# Mutating a nanobody against a flavodoxin family protein

The target is a flavodoxin family protein from Fusobacteriaceae, and the binder is a 119-residue nanobody. Every structure and effect described here is computed, and none has been confirmed by experiment.

Target sequence: MTDRTLVVYSSLTGNTKAVAEKIFDIIEGDKEIVSINNIKNVDTDNFQKIIIGFWVDKGTADKRTKDFIKTLSNKKIAFLGTLGADPESQHGNDVRERVSKLCSEKNTLLGGFLCRGKIDPKLVEKMGKFPFKLVHPLTPERLARIEAAKSHPNEKDFLEAQEYFKNIL

Starting nanobody: QVQLQESGGGLVQAGGSLRLSCAASGSTGSLLYMGWYRQAPGKLRELVAAIFSSGSINYADSVKGRFTISRDNAKNTVYLQMNSLKAEDTAVYYCNAIITRGRHLYAYWGQGTQVTVSS

Modelled complex:
């Protein structure tokens, strides 16, 4: 029996959507892709595998994504997440653990992938203005993170995501 | 690569106890978690218990208070103490490990060990 696959993505600035669409392209068999904003139009009971795309908010998946995962049971879940920080940093490790714990509560976790994504330019602009300048200063470390993230997601990220998901689905 | 070896399954009377072990070998340096899933005939595979590298633990509601997962970090071995066993606990129990390699997660599974609870 071939599992039907649903790709659901929550995307703030388009980073997650871009990666999710590349992953969707390589999925074999019956498949559908949907924005989390339109998830009400999809009956998830029709799908055995769910690939969940999120953006990182406060060290974990965004709220809409977390709420959606909690509605699922007895699914095979894989995730992709986008964040401005280095995916291999301690921050990335914390995200992986928190999301993995959530996905494995009532479901089977197939795997996960974290990808760097460009930090919202509107947020960067705001960070340079009062009062955020006083509370969230643009330290050398923050500037370096913003700069390192600007070129992501890129073609290398897309190819790695595609190869990875081919292997785990 | 990672290999998982389960042991400790078998036949036990209802109300009895069993202790499962799963030893991970190979490239285990970045374990995110280890745990147990089970599958009864005609049923979907379900989580039983998992212990994360942080020490955080997930249990299925159906086993809370009866099963205890623990880990020996030095041996990369996870244990499942199963007490007050019931007929509905009859299943093949699979060890599962999740490893972080770079920005990817990889899942590994054991061959499974049969647990049969007779009334």
């Amino acid at each position: 029996m071939t599992d039907r696959t649903l790709v659901v993505y929550s995307s703030l600035t388009g980073n997650t959507k871009a990666v999710a669409e590349k992953i969707f392209d390589i999925i074999e068999g019956d498949k559908e892709i949907v924005s989390i904003n339109n998830i009400k139009n999809v009956d998830t009971d029709n799908f055995q595998k769910i690939i969940i795309g999120f953006w990182v908010d406060k060290g974990t998946a965004d709220k809409r994504t977390k709420d959606f995962i909690k509605t699922l049971s007895n699914k095979k879940i894989a995730f992709l997440g986008t964040l401005g920080a280095d995916p291999e940093s301690q921050h990335g490790n914390d995200v992986r653990e928190r999301v993995s714990k959530l996905c494995s509560e009532k479901n089977t976790l197939l795997g996960g992938f974290l990808c760097r994504g460009k930090i919202d330019p509107k947020l960067v602009e705001k960070m340079g203005k009062f009062p955020f300048k006083l509370v969230h200063p643009l330290t050398p470390e923050r500037l370096a993170r913003i700069e390192a993230a600007k070129s992501h997601p890129n073609e290398k990220d897309f190819l790695e995501a595609q190869e990875y998901f081919k292997n785990i689905l | 690569q990672v290999q998982l070896q389960e042991s400790g399954g078998g036949l036990v009377q209802a109300g009895g106890s069993l202790r499962l072990s799963c030893a991970a070998s190979g490239s285990t340096g970045s374990l995110l978690y280890m745990g147990w899933y089970r599958q009864a005939p005609g049923k979907l595979r379900e989580l039983v218990a998992a212990i994360f590298s942080s020490g955080s633990i997930n249990y299925a509601d159906s086993v809370k208070g009866r099963f205890t997962i623990s880990r020996d970090n030095a041996k990369n071995t996870v244990y499942l103490q199963m007490n007050s066993l019931k007929a509905e606990d009859t299943a093949v129990y699979y060890c599962n490990a999740i490893i972080t390699r770079g920005r990817h997660l990889y899942a590994y599974w054991g061959q499974g060990t049969q647990v049969t609870v007779s009334s």

Numbering runs sequentially along each chain and follows no antibody scheme. Target residues are marked as such, and all others belong to the binder.

In the starting design, CDR3 lies along a target strand, pairing the backbone of R103 with target L114 and that of L105 with target G112. The R103 side chain forms salt bridges with target D157 and E160, while H104 and Y106 rest against target Y164. L32 in CDR1 and much of CDR2 meet the helix carrying target E97, S100, K101 and S104. Framework residues Y37, L44, L47 and W109 extend the contact to the end of that helix and nearby loops. This design is the first lead, and each variant is built on and compared with the current lead.

1. The T100→W substitution is predicted to reduce affinity for the target sharply. In the lead, this CDR3 threonine rests against target R96, but with tryptophan the nanobody has no reliable placement. There are no new contacts to inspect, though a reasonable inference is that the large, rigid indole does not fit beside the arginine. T100 stays.

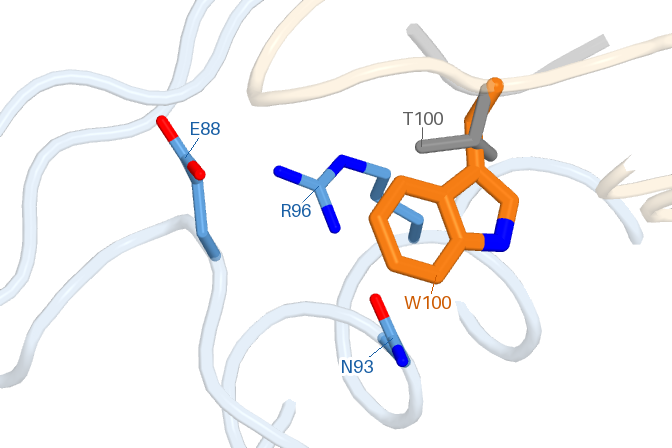
T100→W near target E88, N93 and R96, with the old side chain in gray, the new one in orange and target residues in blue. Dashes in these pictures mark polar contacts in a single prediction; some don't hold up in repeat predictions, and the text doesn't count them.

2. When Y33→L/F52→W/S53→T/I57→L is applied, predicted binding weakens greatly. F52 lies against target E97, S100 and K101, whereas tryptophan exchanges target E97 for target S104. The other mutated positions lose touch with the target, including the backbone hydrogen bond from I57 to target K101. Hydrogen bonds from Y37 to target N107 and from N58 to target K101 also disappear. CDR2 may be sitting less well on the helix, but no single mutation can be blamed, and the set is dropped.

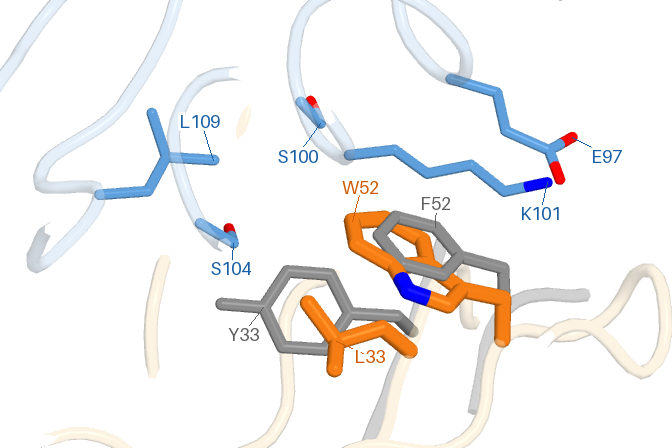
F52→W and Y33→L with target E97, S100, K101, S104 and L109.

3. With G102→Y included, the binder is expected to underperform the current lead. This CDR3 glycine only brushes target E88 and R96, and tyrosine adds real packing against target E88. Added contact need not help: covering a carboxylate can cost it hydration, and the loop may give up useful backbone freedom. The contacts do not settle the cause, and G102 is kept.

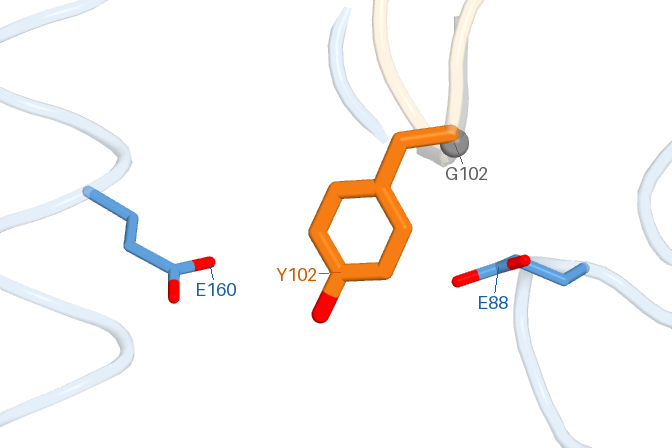
G102→Y with target E88 and E160.

4. Assessed for target binding, the L105→F variant is computed to bind far less strongly than the current lead. Leucine nestles among target F79, R96, G111 and G112, while its backbone hydrogen-bonds to target G112 and Y164. With phenylalanine, no dependable complex emerges. Both side chains are hydrophobic, so shape is the likely problem: a broad, flat ring may not fit while the backbone stays paired. L105 remains.

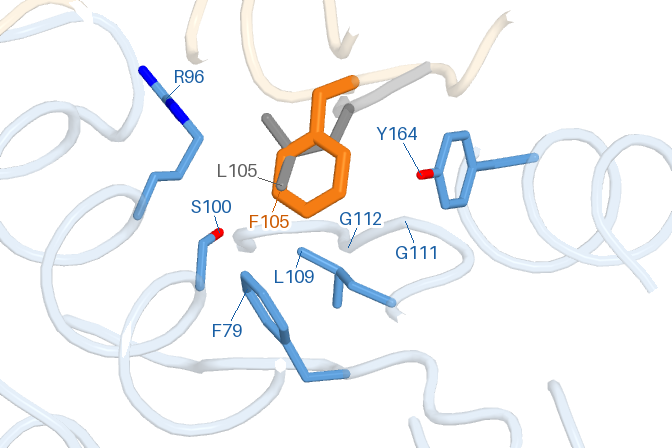
L105→F among target F79, R96, S100, L109, G111, G112 and Y164.

5. The Y106→F substitution enhances modelled affinity for the target. Either ring lies against target Y164 from this CDR3 position, so the contacts alone do not explain the gain. Removing the hydroxyl may spare a polar group from partial burial. This variant becomes the current lead.

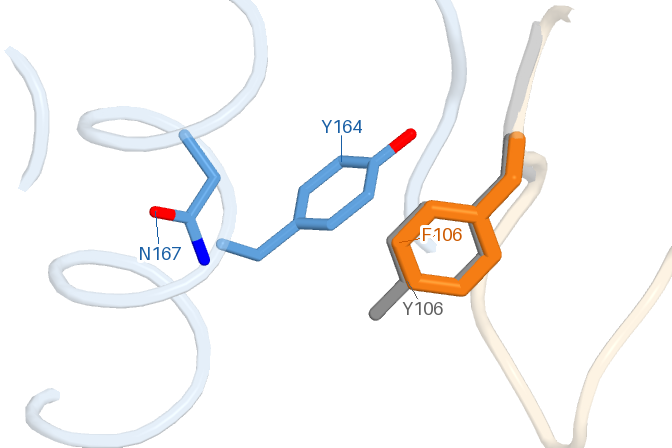
Y106→F beside target Y164 and N167.

6. When H104→G is applied, binding to the target is predicted to strengthen. In the current lead, histidine touches target F113, E160 and Y164 and hydrogen-bonds to that glutamate. Glycine merely grazes target G112, F113 and Y164. Elsewhere, I98 gains contact with target L109, and R103 loses its packing against target L114. Position 104 lies between the residues that pair with the target strand, so removing its side chain may let CDR3 settle more comfortably. G104 is carried forward with F106.

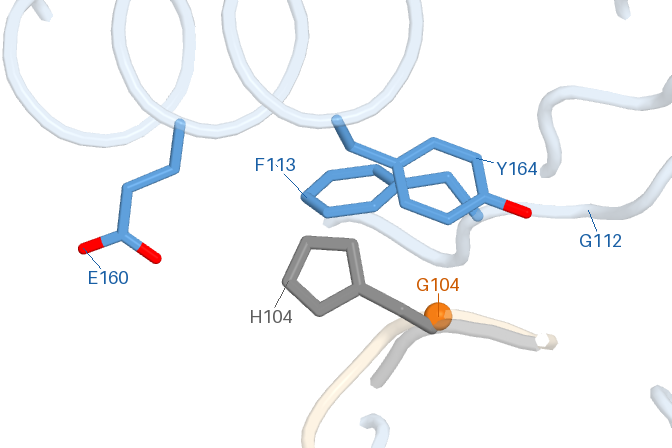
H104→G with target G112, F113, E160 and Y164.

7. With G104→D included, the binder is expected to fall far behind the current lead. Aspartate presses against target F113 and Y164, which glycine only skimmed. The contact between I98 and target L109 is lost, as is a hydrogen bond from S53 to target E97. A carboxylate probably suits these aromatic neighbors poorly, especially near target E160. Since histidine also trails glycine, crowding may contribute. G104 stays.

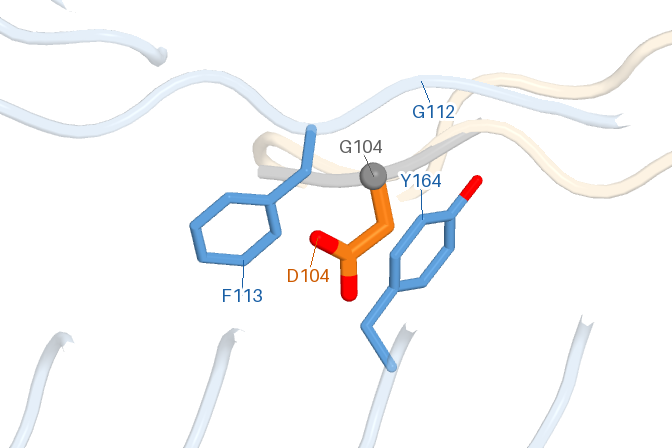
G104→D with target G112, F113 and Y164.

8. The Y33→F/F52→R/R103→K/L105→K variant is computed to bind much less strongly than the current lead. It cannot be placed on the target with any certainty. Y33 made only light contact, but the other mutations replace the F52 ring on the helix, the arginine bridging to target D157 and E160, and the leucine against target F79. A charge at the leucine site is a plausible liability, although this variant does not isolate it. None of the mutations is kept.

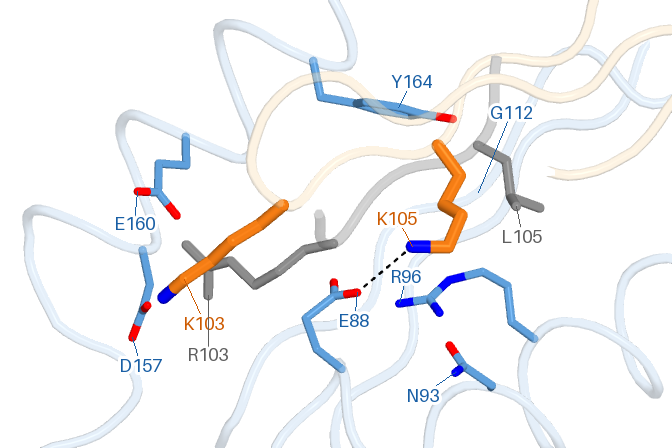
R103→K and L105→K with target E88, N93, R96, G112, D157, E160 and Y164.

9. The L32→E/S53→N/S54→R/L105→H substitutions greatly reduce predicted affinity. L32 leaned on target E97, whereas glutamate makes no lasting contact, perhaps because like charges repel. The hydrogen bonds from S53 and S54 to target E97 are also lost. In exchange, R54 forms a salt bridge with target D94, and H105 retains the leucine's contacts while adding a hydrogen bond to target S100. These new polar interactions apparently cannot make up for a looser hold on target E97, a less hydrophobic residue at 105, or both. The lead is unchanged.

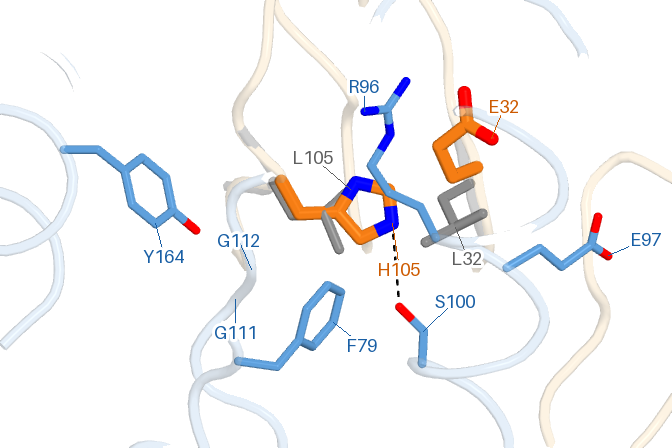
L105→H and L32→E with target F79, R96, E97, S100, G111, G112 and Y164.

10. When F106→L is applied, modelled binding remains about the same. Phenylalanine lies against target Y164 and I168 in the current lead, while leucine only just reaches target Y164 and N167. That loss of packing costs little, suggesting that an aromatic ring is not essential here. With no clear gain, F106 is retained.

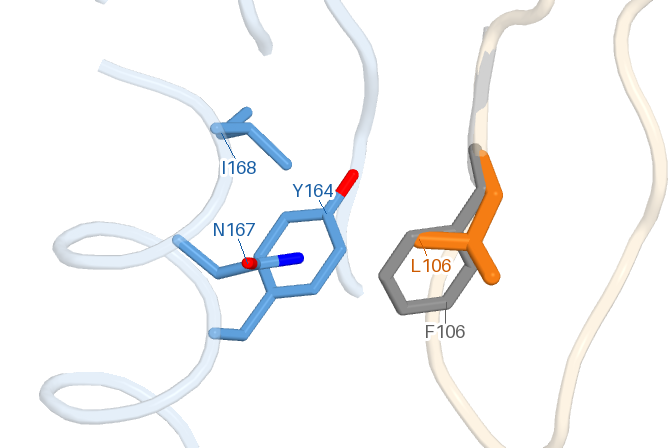
F106→L with target Y164, N167 and I168.

11. With I57→T included, the binder is expected to track the current lead closely. This CDR2 position hydrogen-bonds to target K101 through its backbone, and threonine preserves the bond. A main-chain contact can survive a change of side chain, which probably explains the tolerance. I57 stays.

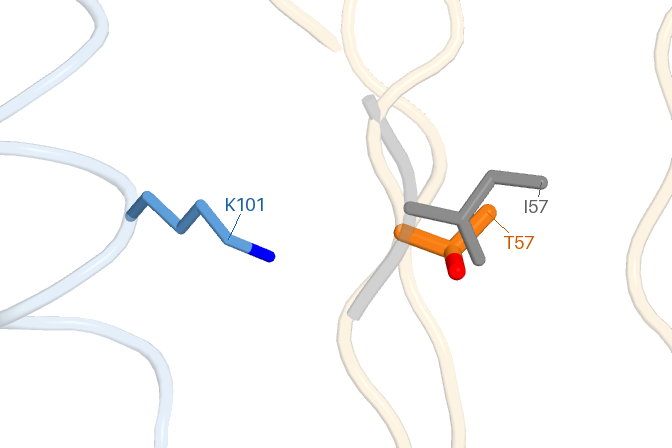
I57→T beside target K101.

12. The S54→P/S56→Y/R103→K/G104→D variant is predicted to bind far less strongly than the current lead, and no trustworthy binding arrangement is found. Proline removes the hydroxyl that bonded to target E97, tyrosine adds bulk where S56 lightly met target E97 and K101, and lysine lacks the broad guanidinium group of R103. G104→D is already very damaging alone and could be enough to account for the result, so little can be concluded about the others. The set is discarded.

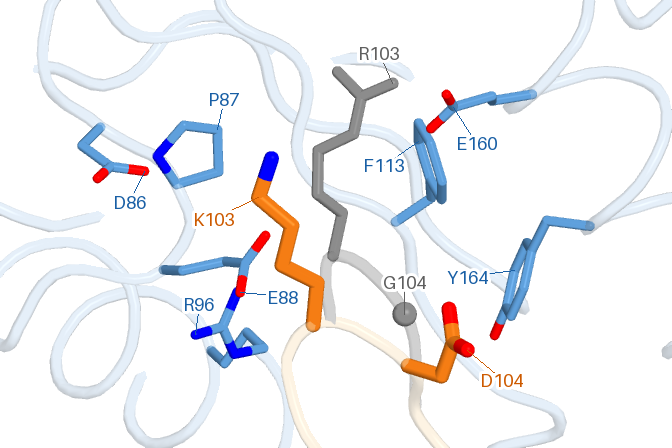
R103→K and G104→D, laid onto the earlier design's pose, with target D86, P87, E88, R96, F113, E160 and Y164.

13. The Y33→E/F52→Y/N58→Q/T100→R substitutions enhance predicted affinity for the target. R100 still lies against target R96, despite their like charges, and adds a salt bridge to target E88 and a hydrogen bond to target N93. Y52 keeps contact with target E97 and K101 but leaves target S100. Q58 retains the hydrogen bond to the backbone of target K101 while losing those to its side chain and to target S104, and E33 makes no persistent contact. Elsewhere, L32 and the R103 backbone engage target R96, and Y37 trades packing against target T108 for a hydrogen bond to target S104. S53 and I57 lose their hydrogen bonds to the helix. The gain belongs to the set as a whole, and all four mutations enter the current lead.

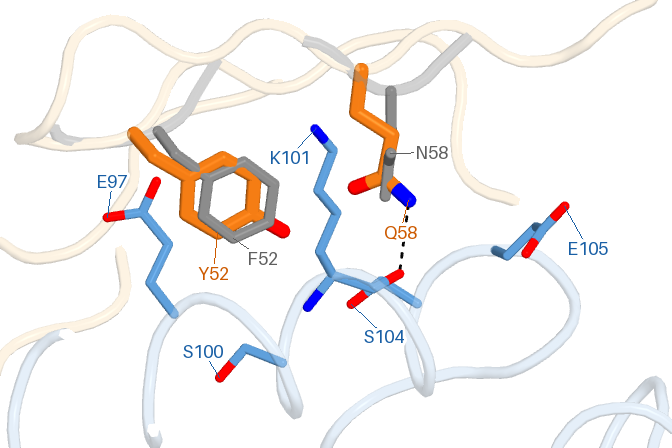
F52→Y and N58→Q with target E97, S100, K101, S104 and E105.

14. When R100→L is applied, binding is expected to hold roughly steady. Leucine stays against target R96 and gives up the bonds to target E88 and N93, but it also removes the close approach of like charges. These effects may cancel. The result warns against crediting the previous gain to the salt bridge alone. R100 remains in the lead.

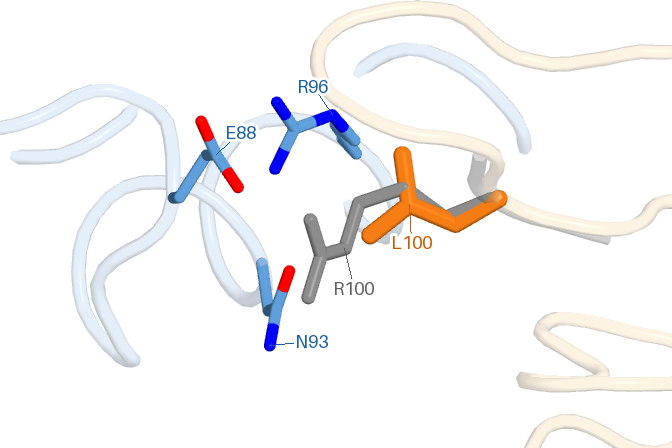
R100→L with target E88, N93 and R96.

15. With L32→F/I57→T/R100→K/F106→Y included, the binder is predicted to roughly match the current lead. F32 adds target S100 to the leucine's contacts, and T57 brushes target K101. K100 lies against target N93 and R96 without the salt bridge, while Y106 keeps contact with target Y164 and I168. S56 gains a hydrogen bond to target E97, and W109 meets target T108. Tyrosine at 106 was less favorable earlier, so gains and losses may be masking one another. The set is not adopted.

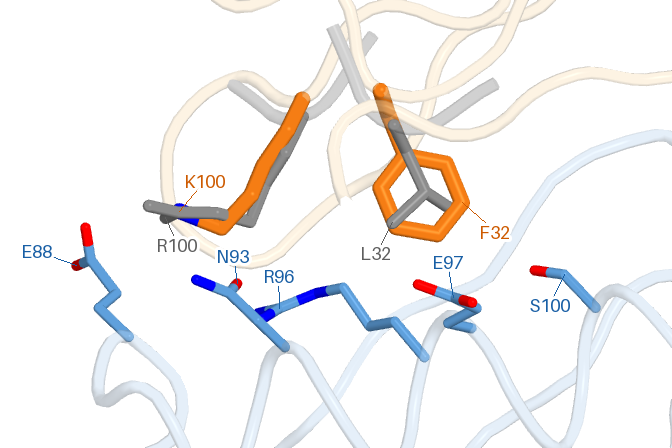
R100→K and L32→F with target E88, N93, R96, E97 and S100.

16. The G102→K variant is computed to bind about as strongly as the current lead. Like glycine, lysine makes only glancing contact with target E88 and R96, and no salt bridge forms. Glycine is therefore not required in this lead, and the earlier penalty for tyrosine may reflect its bulky ring. G102 is kept.

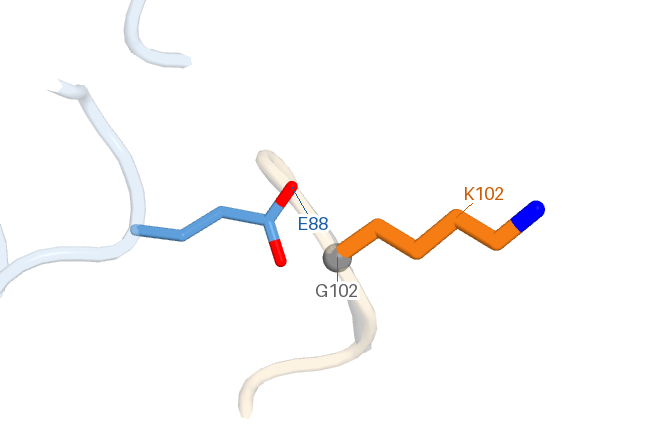
G102→K beside target E88.

17. The I57→L substitution is essentially neutral for predicted affinity. Isoleucine has no lasting target contact in the current lead, and leucine only grazes target K101. Together with the threonine result, this suggests that the side chain contributes little to the interface. I57 stays.

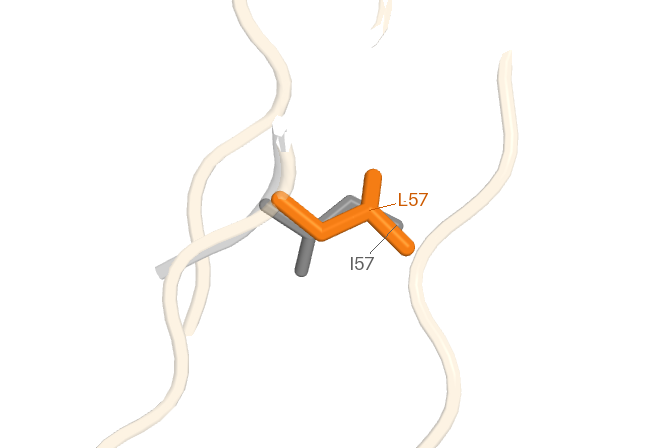
I57→L, with no target residue close enough to be drawn.

18. When L32→G/S54→L/G102→Q/G104→E is applied, modelled binding weakens severely, and the nanobody finds no convincing position. The mutations remove the leucine resting on target R96 and E97 and the serine hydroxyl bonded to target E97, and they add side chains at both CDR3 glycines. Glutamate at 104 recalls the harmful aspartate, although its share of the loss cannot be separated. The lead is unchanged.

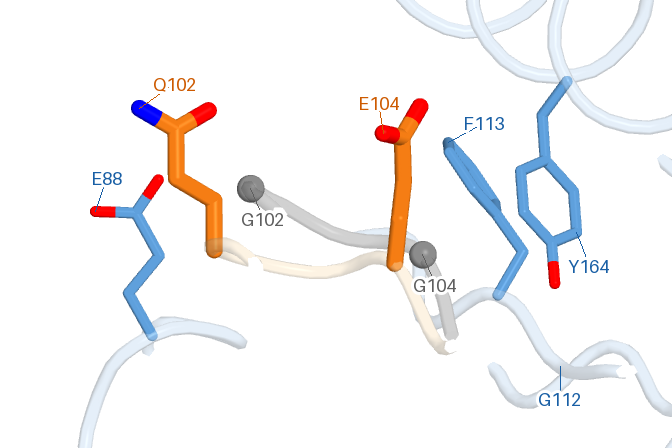
G104→E and G102→Q with target E88, G112, F113 and Y164.

The best design overall is variant 13, which carries Y33→E/F52→Y/N58→Q/T100→R/H104→G/Y106→F. It is predicted to bind far better than the starting nanobody, and its interface is modelled with confidence.

Final nanobody: QVQLQESGGGLVQAGGSLRLSCAASGSTGSLLEMGWYRQAPGKLRELVAAIYSSGSIQYADSVKGRFTISRDNAKNTVYLQMNSLKAEDTAVYYCNAIIRRGRGLFAYWGQGTQVTVSS

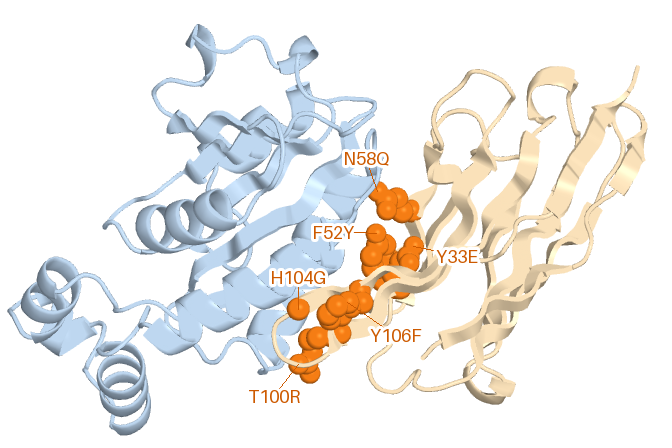
The final complex, with the target in pale blue, the binder in pale orange and side chains that differ from the start as orange spheres.

For this target, the predictions favor a CDR3 that pairs its backbone with target G112 and L114. They favor leucine at 105 against target F79 and glycine at 104. Arginine at 103 bridges to target D157 and E160 and is worth preserving, although it is only ever replaced alongside other mutations. Position 106 suits a nonpolar phenylalanine or leucine near target Y164, and position 100 accepts either arginine or leucine against target R96.

Along the helix, the favored design places a hydrophobic residue at 32 and an aromatic ring at 52, with hydrogen bonds from S54 to target E97 and from S56 and Q58 to target K101. These preferences are less certain because they rest on combined mutations. Position 57 is tolerant, and position 102 accepts lysine. The predictions argue against acidic residues at 104, tryptophan at 100, tyrosine at 102 and phenylalanine at 105, and more tentatively against polar residues at 105 or stripping away the contacts with target E97.